Substitutions in a minibinder against a Fusobacterium cupin protein

The target was a cupin type-2 domain-containing protein from Fusobacterium.

Target sequence: MLGKVITEHGQVVNNQDIMVVHLHLKEGETIPPHNHPGRRIFFTVVEGEVEVYLNEEETYPLEPKKVLDFDGEARISVKALKESDIFVYLVVKR

Starting minibinder sequence: SAEYLLKVLQLMEASYLNADNDDQKDESFTYAMISIGIAFPEDKAFMKKYDKFMDADIEEGIKIGEEVLAEFLVRVRAKAEAENQ

Predicted starting complex, target first:
């Protein structure tokens, strides 16, 4: 079969081109500040609602059907406003 | 849950061991550090290592990641086993 359906949580893909992370957050959980140098980030919400903070200054409320695109040099932190399911795509910059 | 976190840490250890380069190793440890930070947000000793890891260059970051992963594999495995008894 040409495709692989991935359903589990975690670092579900990690290769020379891309990292894909599937996260589940309970309401009120936070991801502490961090960055991903050398990567371009696409942060998506499958279910729930979160606030994403970039460089601890810019605030982006996100819900399903929205994608936040940002440079991985920025420090990201996250607060789950509701129980949330999230895919993060971290593309290696060339 | 401790069982879920243990699975995450075991997968990160496997990802680290099978990584083709230091960039992949660093990102595997970044995910492990984040996962521990979500689960233990009030562990001040860990959060100091978390901040140090995020500020370190790749070479030092990998050393910090190895130390943290080894420590938390032990701690989380013990907790998961207690929960299953």
């Amino acid at each position: 079969m040409l495709g692989k359906v991935i359903t589990e949580h975690g670092q579900v893909v990690n290769n020379q081109d891309i990292m894909v992370v599937h996260l589940h957050l309970k309401e009120g959980e936070t991801i502490p500040p961090h960055n991903h140098p050398g990567r371009r980030i696409f942060f998506t919400v499958v279910e729930g609602e979160v606030e994403v903070y970039l460089n601890e200054e810019e605030t982006y409320p996100l819900e399903p059907k929205k994608v936040l695109d940002f440079d991985g040099e920025a420090r990201i932190s996250v607060k789950a406003l509701k129980e949330s399911d999230i895919f993060v795509y971290l593309v290696v910059k060339r | 849950s401790a069982e879920y976190l243990l699975k995450v840490l075991q997968l990160m250890e496997a990802s680290y061991l099978n990584a083709d380069n230091d960039d992949q190793k660093d990102e595997s440890f970044t995910y492990a550090m984040i996962s521990i930070g979500i689960a233990f947000p009030e562990d001040k000793a860990f959060m100091k290592k978390y901040d140090k890891f995020m500020d370190a260059d790749i070479e030092e970051g990998i050393k910090i990641g190895e130390e943290v992963l080894a420590e938390f594999l032990v701690r989380v495995r013990a907790k998961a086993e207690a929960e299953n008894q």

All the structures and effects on binding described here came from computation, and none was measured.

The first design carried Y50S in the binder's third helix and was predicted to bind more weakly than the starting sequence. The tyrosine had rested against the target's P32 and P33 and hydrogen bonded to their backbone. With serine, the binder could not be placed reliably, perhaps because so short a side chain could not reach the proline pair. The starting sequence remained the template, meaning the best design so far.

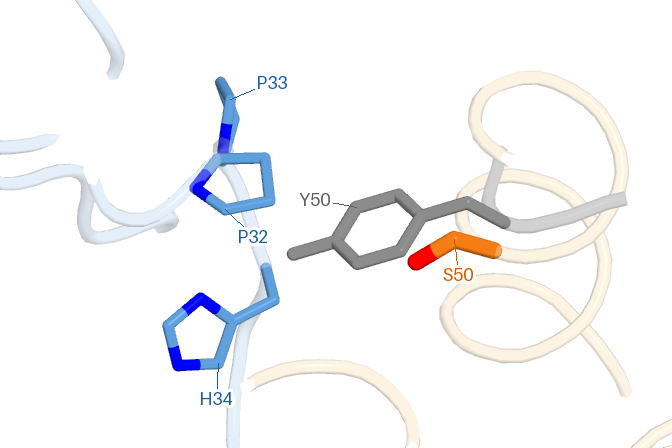
Y50S near the target's P32, P33 and H34, with the old side chain in gray, the new one in orange and target residues in blue. Only one of the repeated predictions is pictured each time, with dashes for its possible hydrogen bonds; some don't hold up in repeat predictions, and the text doesn't count them.

E27R and I38F, made together in helix 2, were expected to hurt. The binder's E27 had formed a salt bridge with the target's R39, hydrogen bonded to its H36 and touched its M19, while I38 lay against the target's L25 and I31. No dependable binding geometry emerged for the variant. Charge repulsion from arginine or crowding by phenylalanine could have been responsible, and neither substitution was kept.

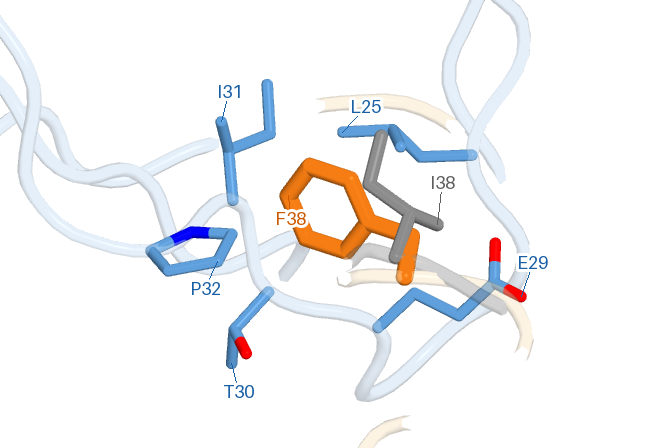
I38F with the target's L25, E29, I31 and P32, the variant superimposed on the earlier design's pose.

With S15N in helix 1, the binder was predicted to bind more tightly. Serine had hydrogen bonded to the target's Q11; asparagine kept that interaction and also reached the backbone of Q11, plausibly because its longer amide offers separate donor and acceptor groups. The binder's V8 and L11 also settled against the target's G10, and I38 against the target's E29. This design became the template.

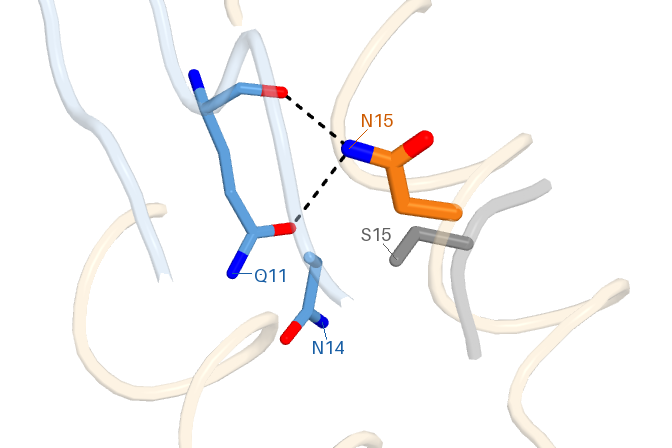
S15N beside the target's Q11 and N14.

S28N in helix 2 gave weaker predicted binding. The serine had hydrogen bonded to the target's Q11 and N14, whereas asparagine found no lasting partner. The binder's Y4 and Y31 gained hydrogen bonds to the target backbone, but its V8, L11 and M12 lost their packing against the target's G10 and Q11, suggesting that the larger residue shifted the fit. The template kept S28.

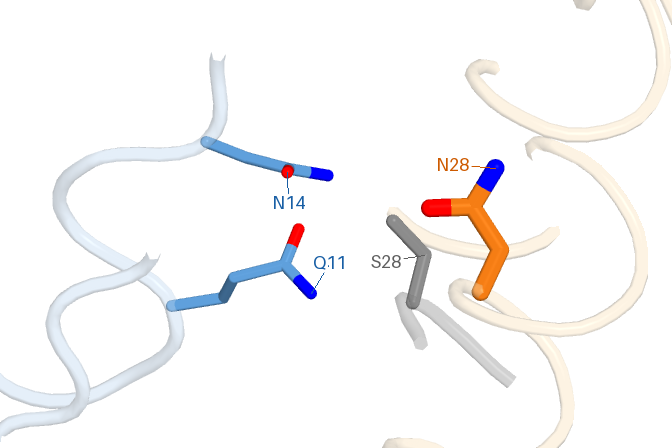
S28N with the target's Q11 and N14.

The next design, I34L in helix 2, was predicted to bind much more weakly. Isoleucine had leaned on the target's H34, and the leucine variant could not be positioned with any certainty. Since the two side chains are equal in size and similarly hydrophobic, the position of the branch probably mattered. Isoleucine stayed.

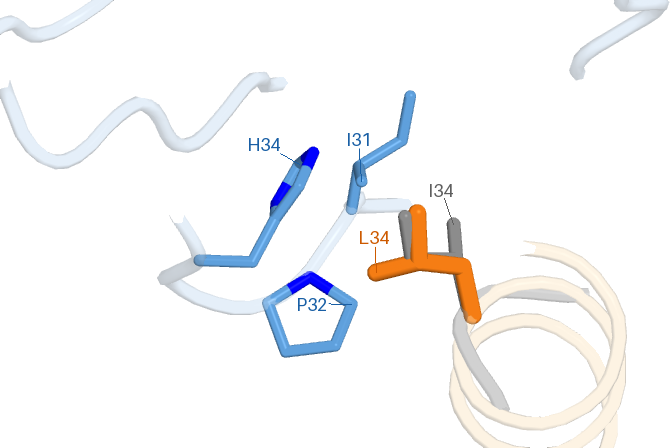
I34L near the target's I31, P32 and H34.

A39K, also in helix 2, was expected to help. Alanine had made no consistent contact with the target, while lysine lay along the target's E29 and formed a salt bridge with it. Pairing a long, positive side chain with that carboxylate apparently outweighed the loss of packing between the binder's E27 and the target's H36, and between the binder's M47 and the target's P32. K39 was carried forward.

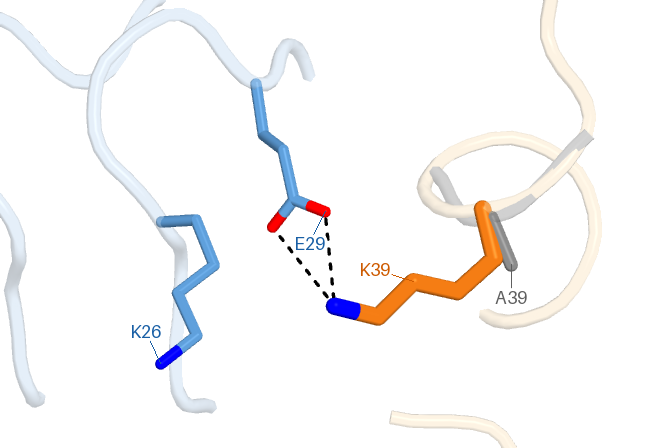
A39K alongside the target's K26 and E29.

Y50Q weakened predicted binding sharply and was dropped. Where tyrosine had covered the target's P32 and hydrogen bonded to the backbone of P32 and P33, glutamine only grazed P32. Both glutamine and serine can form hydrogen bonds, so their results suggested that this loop favored the reach and flat face of tyrosine, as prolines often pack well against aromatic rings.

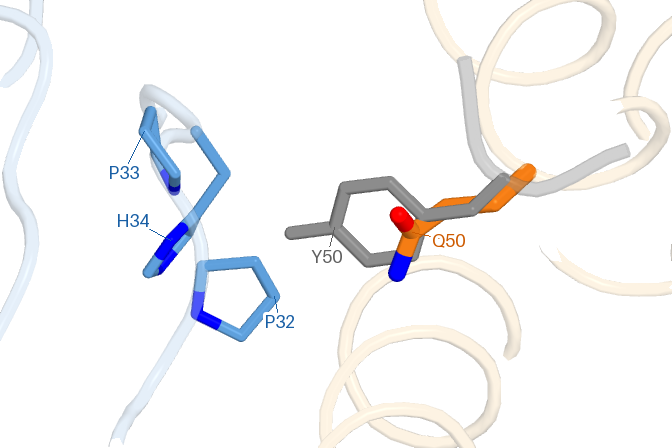
Y50Q next to the target's P32, P33 and H34.

A design combining T30K and Y31F in helix 2 was predicted to bind more tightly. The binder's T30 had only brushed the target's H36, whereas lysine packed against it and hydrogen bonded to the backbone of the target's N35. In the template, Y31 had contacted the target's V21; phenylalanine covered G10, Q11 and L23 as well. Removing the hydroxyl may have suited this largely nonpolar patch, although the gain could not be assigned to either substitution alone. Both entered the template.

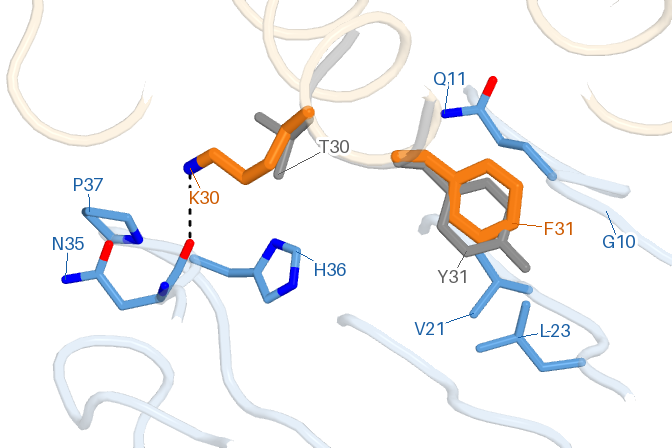
T30K and Y31F with the target's G10, Q11, V21, L23, N35 and H36.

Pairing Y4E in helix 1 with K30Q was expected to hurt. Y4 had lain against the target's H9 and H24 and bonded to the H24 backbone, while glutamate offered just a hydrogen bond to H9. Q30 preserved the bond to the target's N35 backbone but gave up contact with H36. The binder's E27 gained a hydrogen bond to the target's N14, but V8 and L11 lost packing around the target's H9 and G10. A loosened first helix was one possible cause, though the substitutions were not tested separately. The template was unchanged.

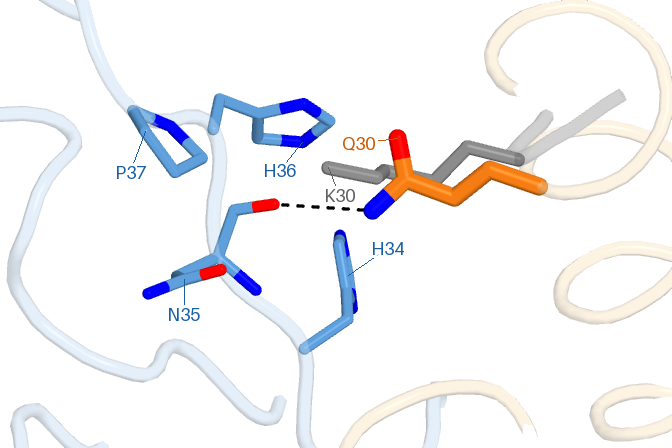
K30Q by the target's H34, N35, H36 and P37.

For M12A in helix 1, the prediction was much weaker binding. Methionine had made only glancing contact with the target's Q11, yet the alanine variant had no well-defined placement on the target. The contacts did not explain so large an effect. M12 was retained.

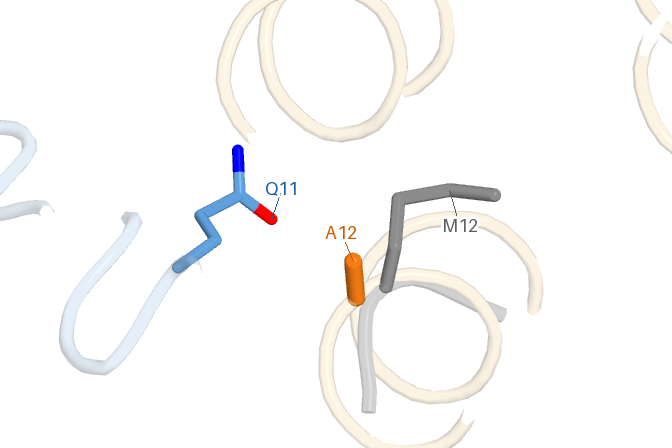
M12A near the target's Q11, with the variant overlaid on the earlier design's pose.

F31L was expected to hurt considerably. The phenylalanine had spanned the target's G10, Q11, V21 and L23, and with leucine no trustworthy arrangement of the complex was found. Tyrosine and phenylalanine had both been accommodated here, so the patch seemed to need a broad ring as well as hydrophobicity. The template kept F31.

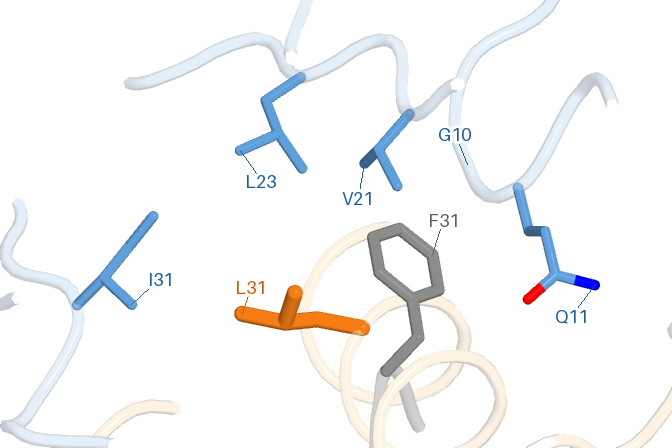
F31L among the target's G10, Q11, V21, L23 and I31.

The design with N15S in helix 1 and D23E in helix 2 was predicted to bind far more weakly. Serine still hydrogen bonded to the target's Q11 but no longer to its backbone. D23 had formed a salt bridge with the target's R39, which glutamate failed to maintain despite having the same charge. The binder's Q24 also lost contacts with the target's N14 and N15, and E27 lost its packing against R39. The earlier S15N result implied that serine accounted for some of the drop, but the share due to D23E was unknown. Neither was adopted.

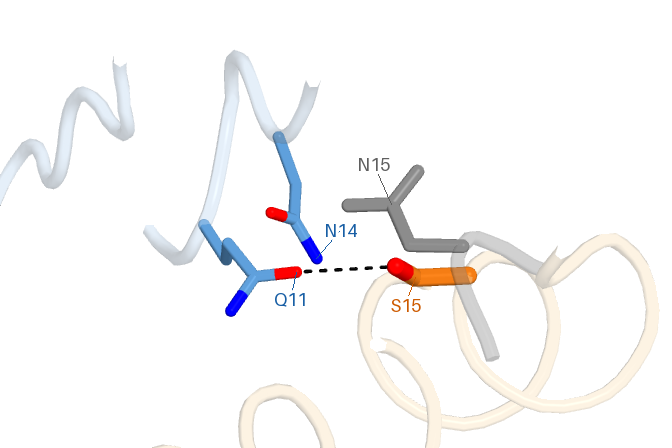
N15S beside the target's Q11 and N14.

S28N, tried on the current template, was expected to hurt a great deal. This time asparagine reproduced serine's hydrogen bonds to the target's Q11 and N14, but the binder's Y4 came away from the target's H24, and V8 from the target's H9. Helix 1 had thus lost contacts in both S28N designs, as though the extra bulk could only fit at its expense. Serine remained.

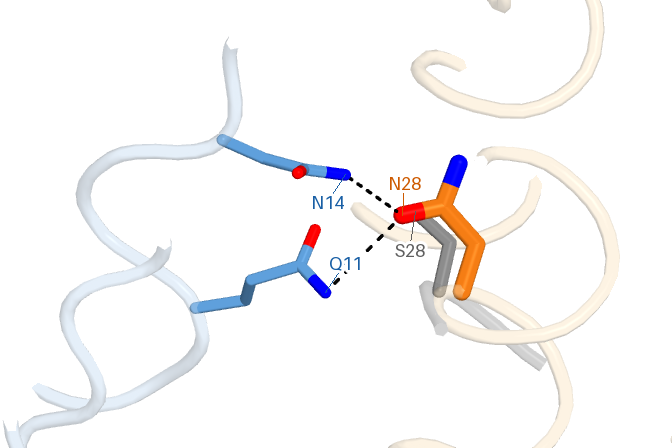
S28N shown against the target's Q11 and N14.

S28D was predicted to bind much more weakly than the template and was discarded. In place of serine's defined bonds to the target's Q11 and N14, the whole binding arrangement became uncertain. Aspartate is about as large as asparagine, so limited room would account for every result at this position, with a partly buried charge as a possible added cost.

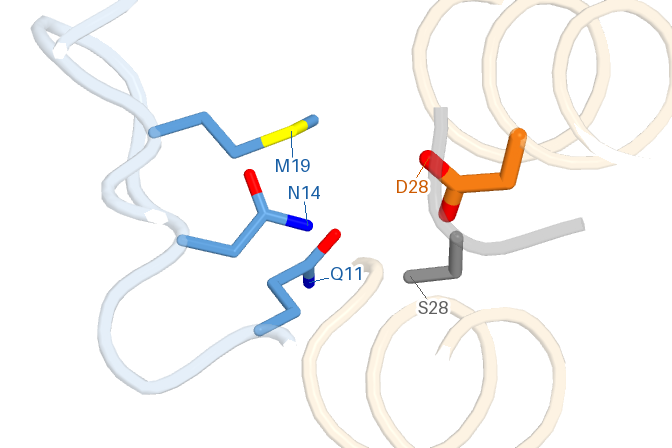
S28D near the target's Q11, N14 and M19.

E27K in helix 2 led to weaker predicted binding. Glutamate had engaged the target's M19, H36 and R39, whereas lysine merely skimmed its Q11 and R39. The binder's M47 regained contact with the target's P32, but the salt bridge from D23 to R39 disappeared, as did the packing of Q24 against the target's N14 and N15. Repulsion from R39 was a likely reason, consistent with the design containing E27R. E27 stayed in the template.

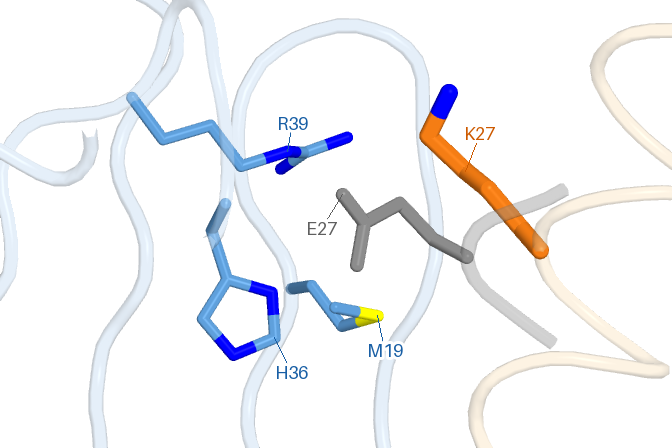
E27K with the target's M19, H36 and R39.

F29L in helix 2 was expected to help. Neither phenylalanine nor leucine made a persistent contact with the target. Elsewhere, the binder's M12 now packed against the target's G10 and Q11, while L11 lost contact with the target's V12 and K30 with the target's H36. A shift in how the binder's helices sat together was possible, but the contacts gave no direct explanation. L29 was kept.

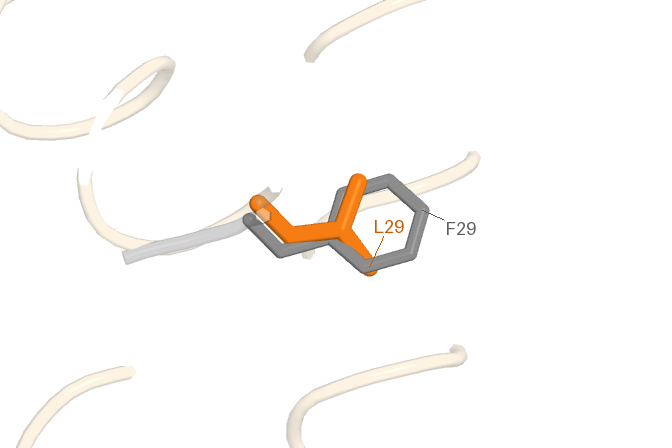
F29L, with no target residue close enough to be drawn.

The best design overall combined S15N, F29L, T30K, Y31F and A39K. It was predicted to bind much more tightly than the starting minibinder, and its interface was modelled with confidence.

Its sequence: SAEYLLKVLQLMEANYLNADNDDQKDESLKFAMISIGIKFPEDKAFMKKYDKFMDADIEEGIKIGEEVLAEFLVRVRAKAEAENQ

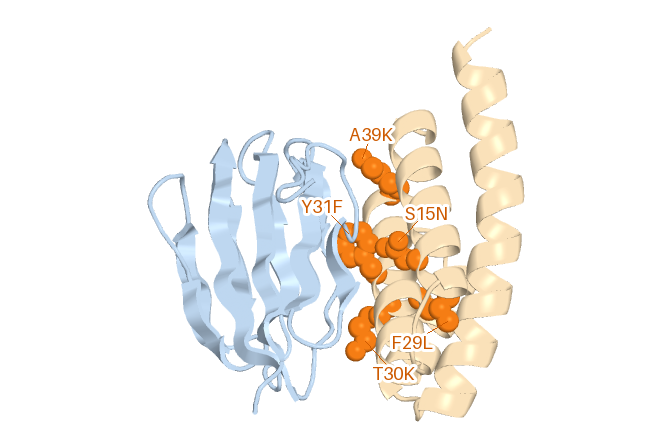
The whole final complex, with the target in pale blue, the binder in pale orange and the side chains that differ from the start as orange spheres.

Taken together, the predictions favored a binder whose second helix carried most of the interface. Its nonpolar contacts came from an aromatic ring at 31 over the target's G10, Q11, V21 and L23, and from isoleucine at 34 against the target's H34. Isoleucine at 38 met the target's L25 and I31, though it was never varied alone. The preferred charges complemented the target, with D23 and E27 facing its R39 and K39 facing its E29. Around the target's Q11, the best polar residues were asparagine at binder position 15 and a small serine at 28.

The flanking helices did best with large side chains: Y4 by the target's H9 and H24, M12 by its G10 and Q11, and Y50 on its P32 and P33. The binder's K30 reached the target's N35 backbone, although it, Y4 and D23 were tested only in paired substitutions, and L29 appeared to help indirectly. The predictions argued against a positive charge at binder position 27, a larger residue at 28, leucine at 31 or 34, alanine at 12, and a nonaromatic polar residue at 50.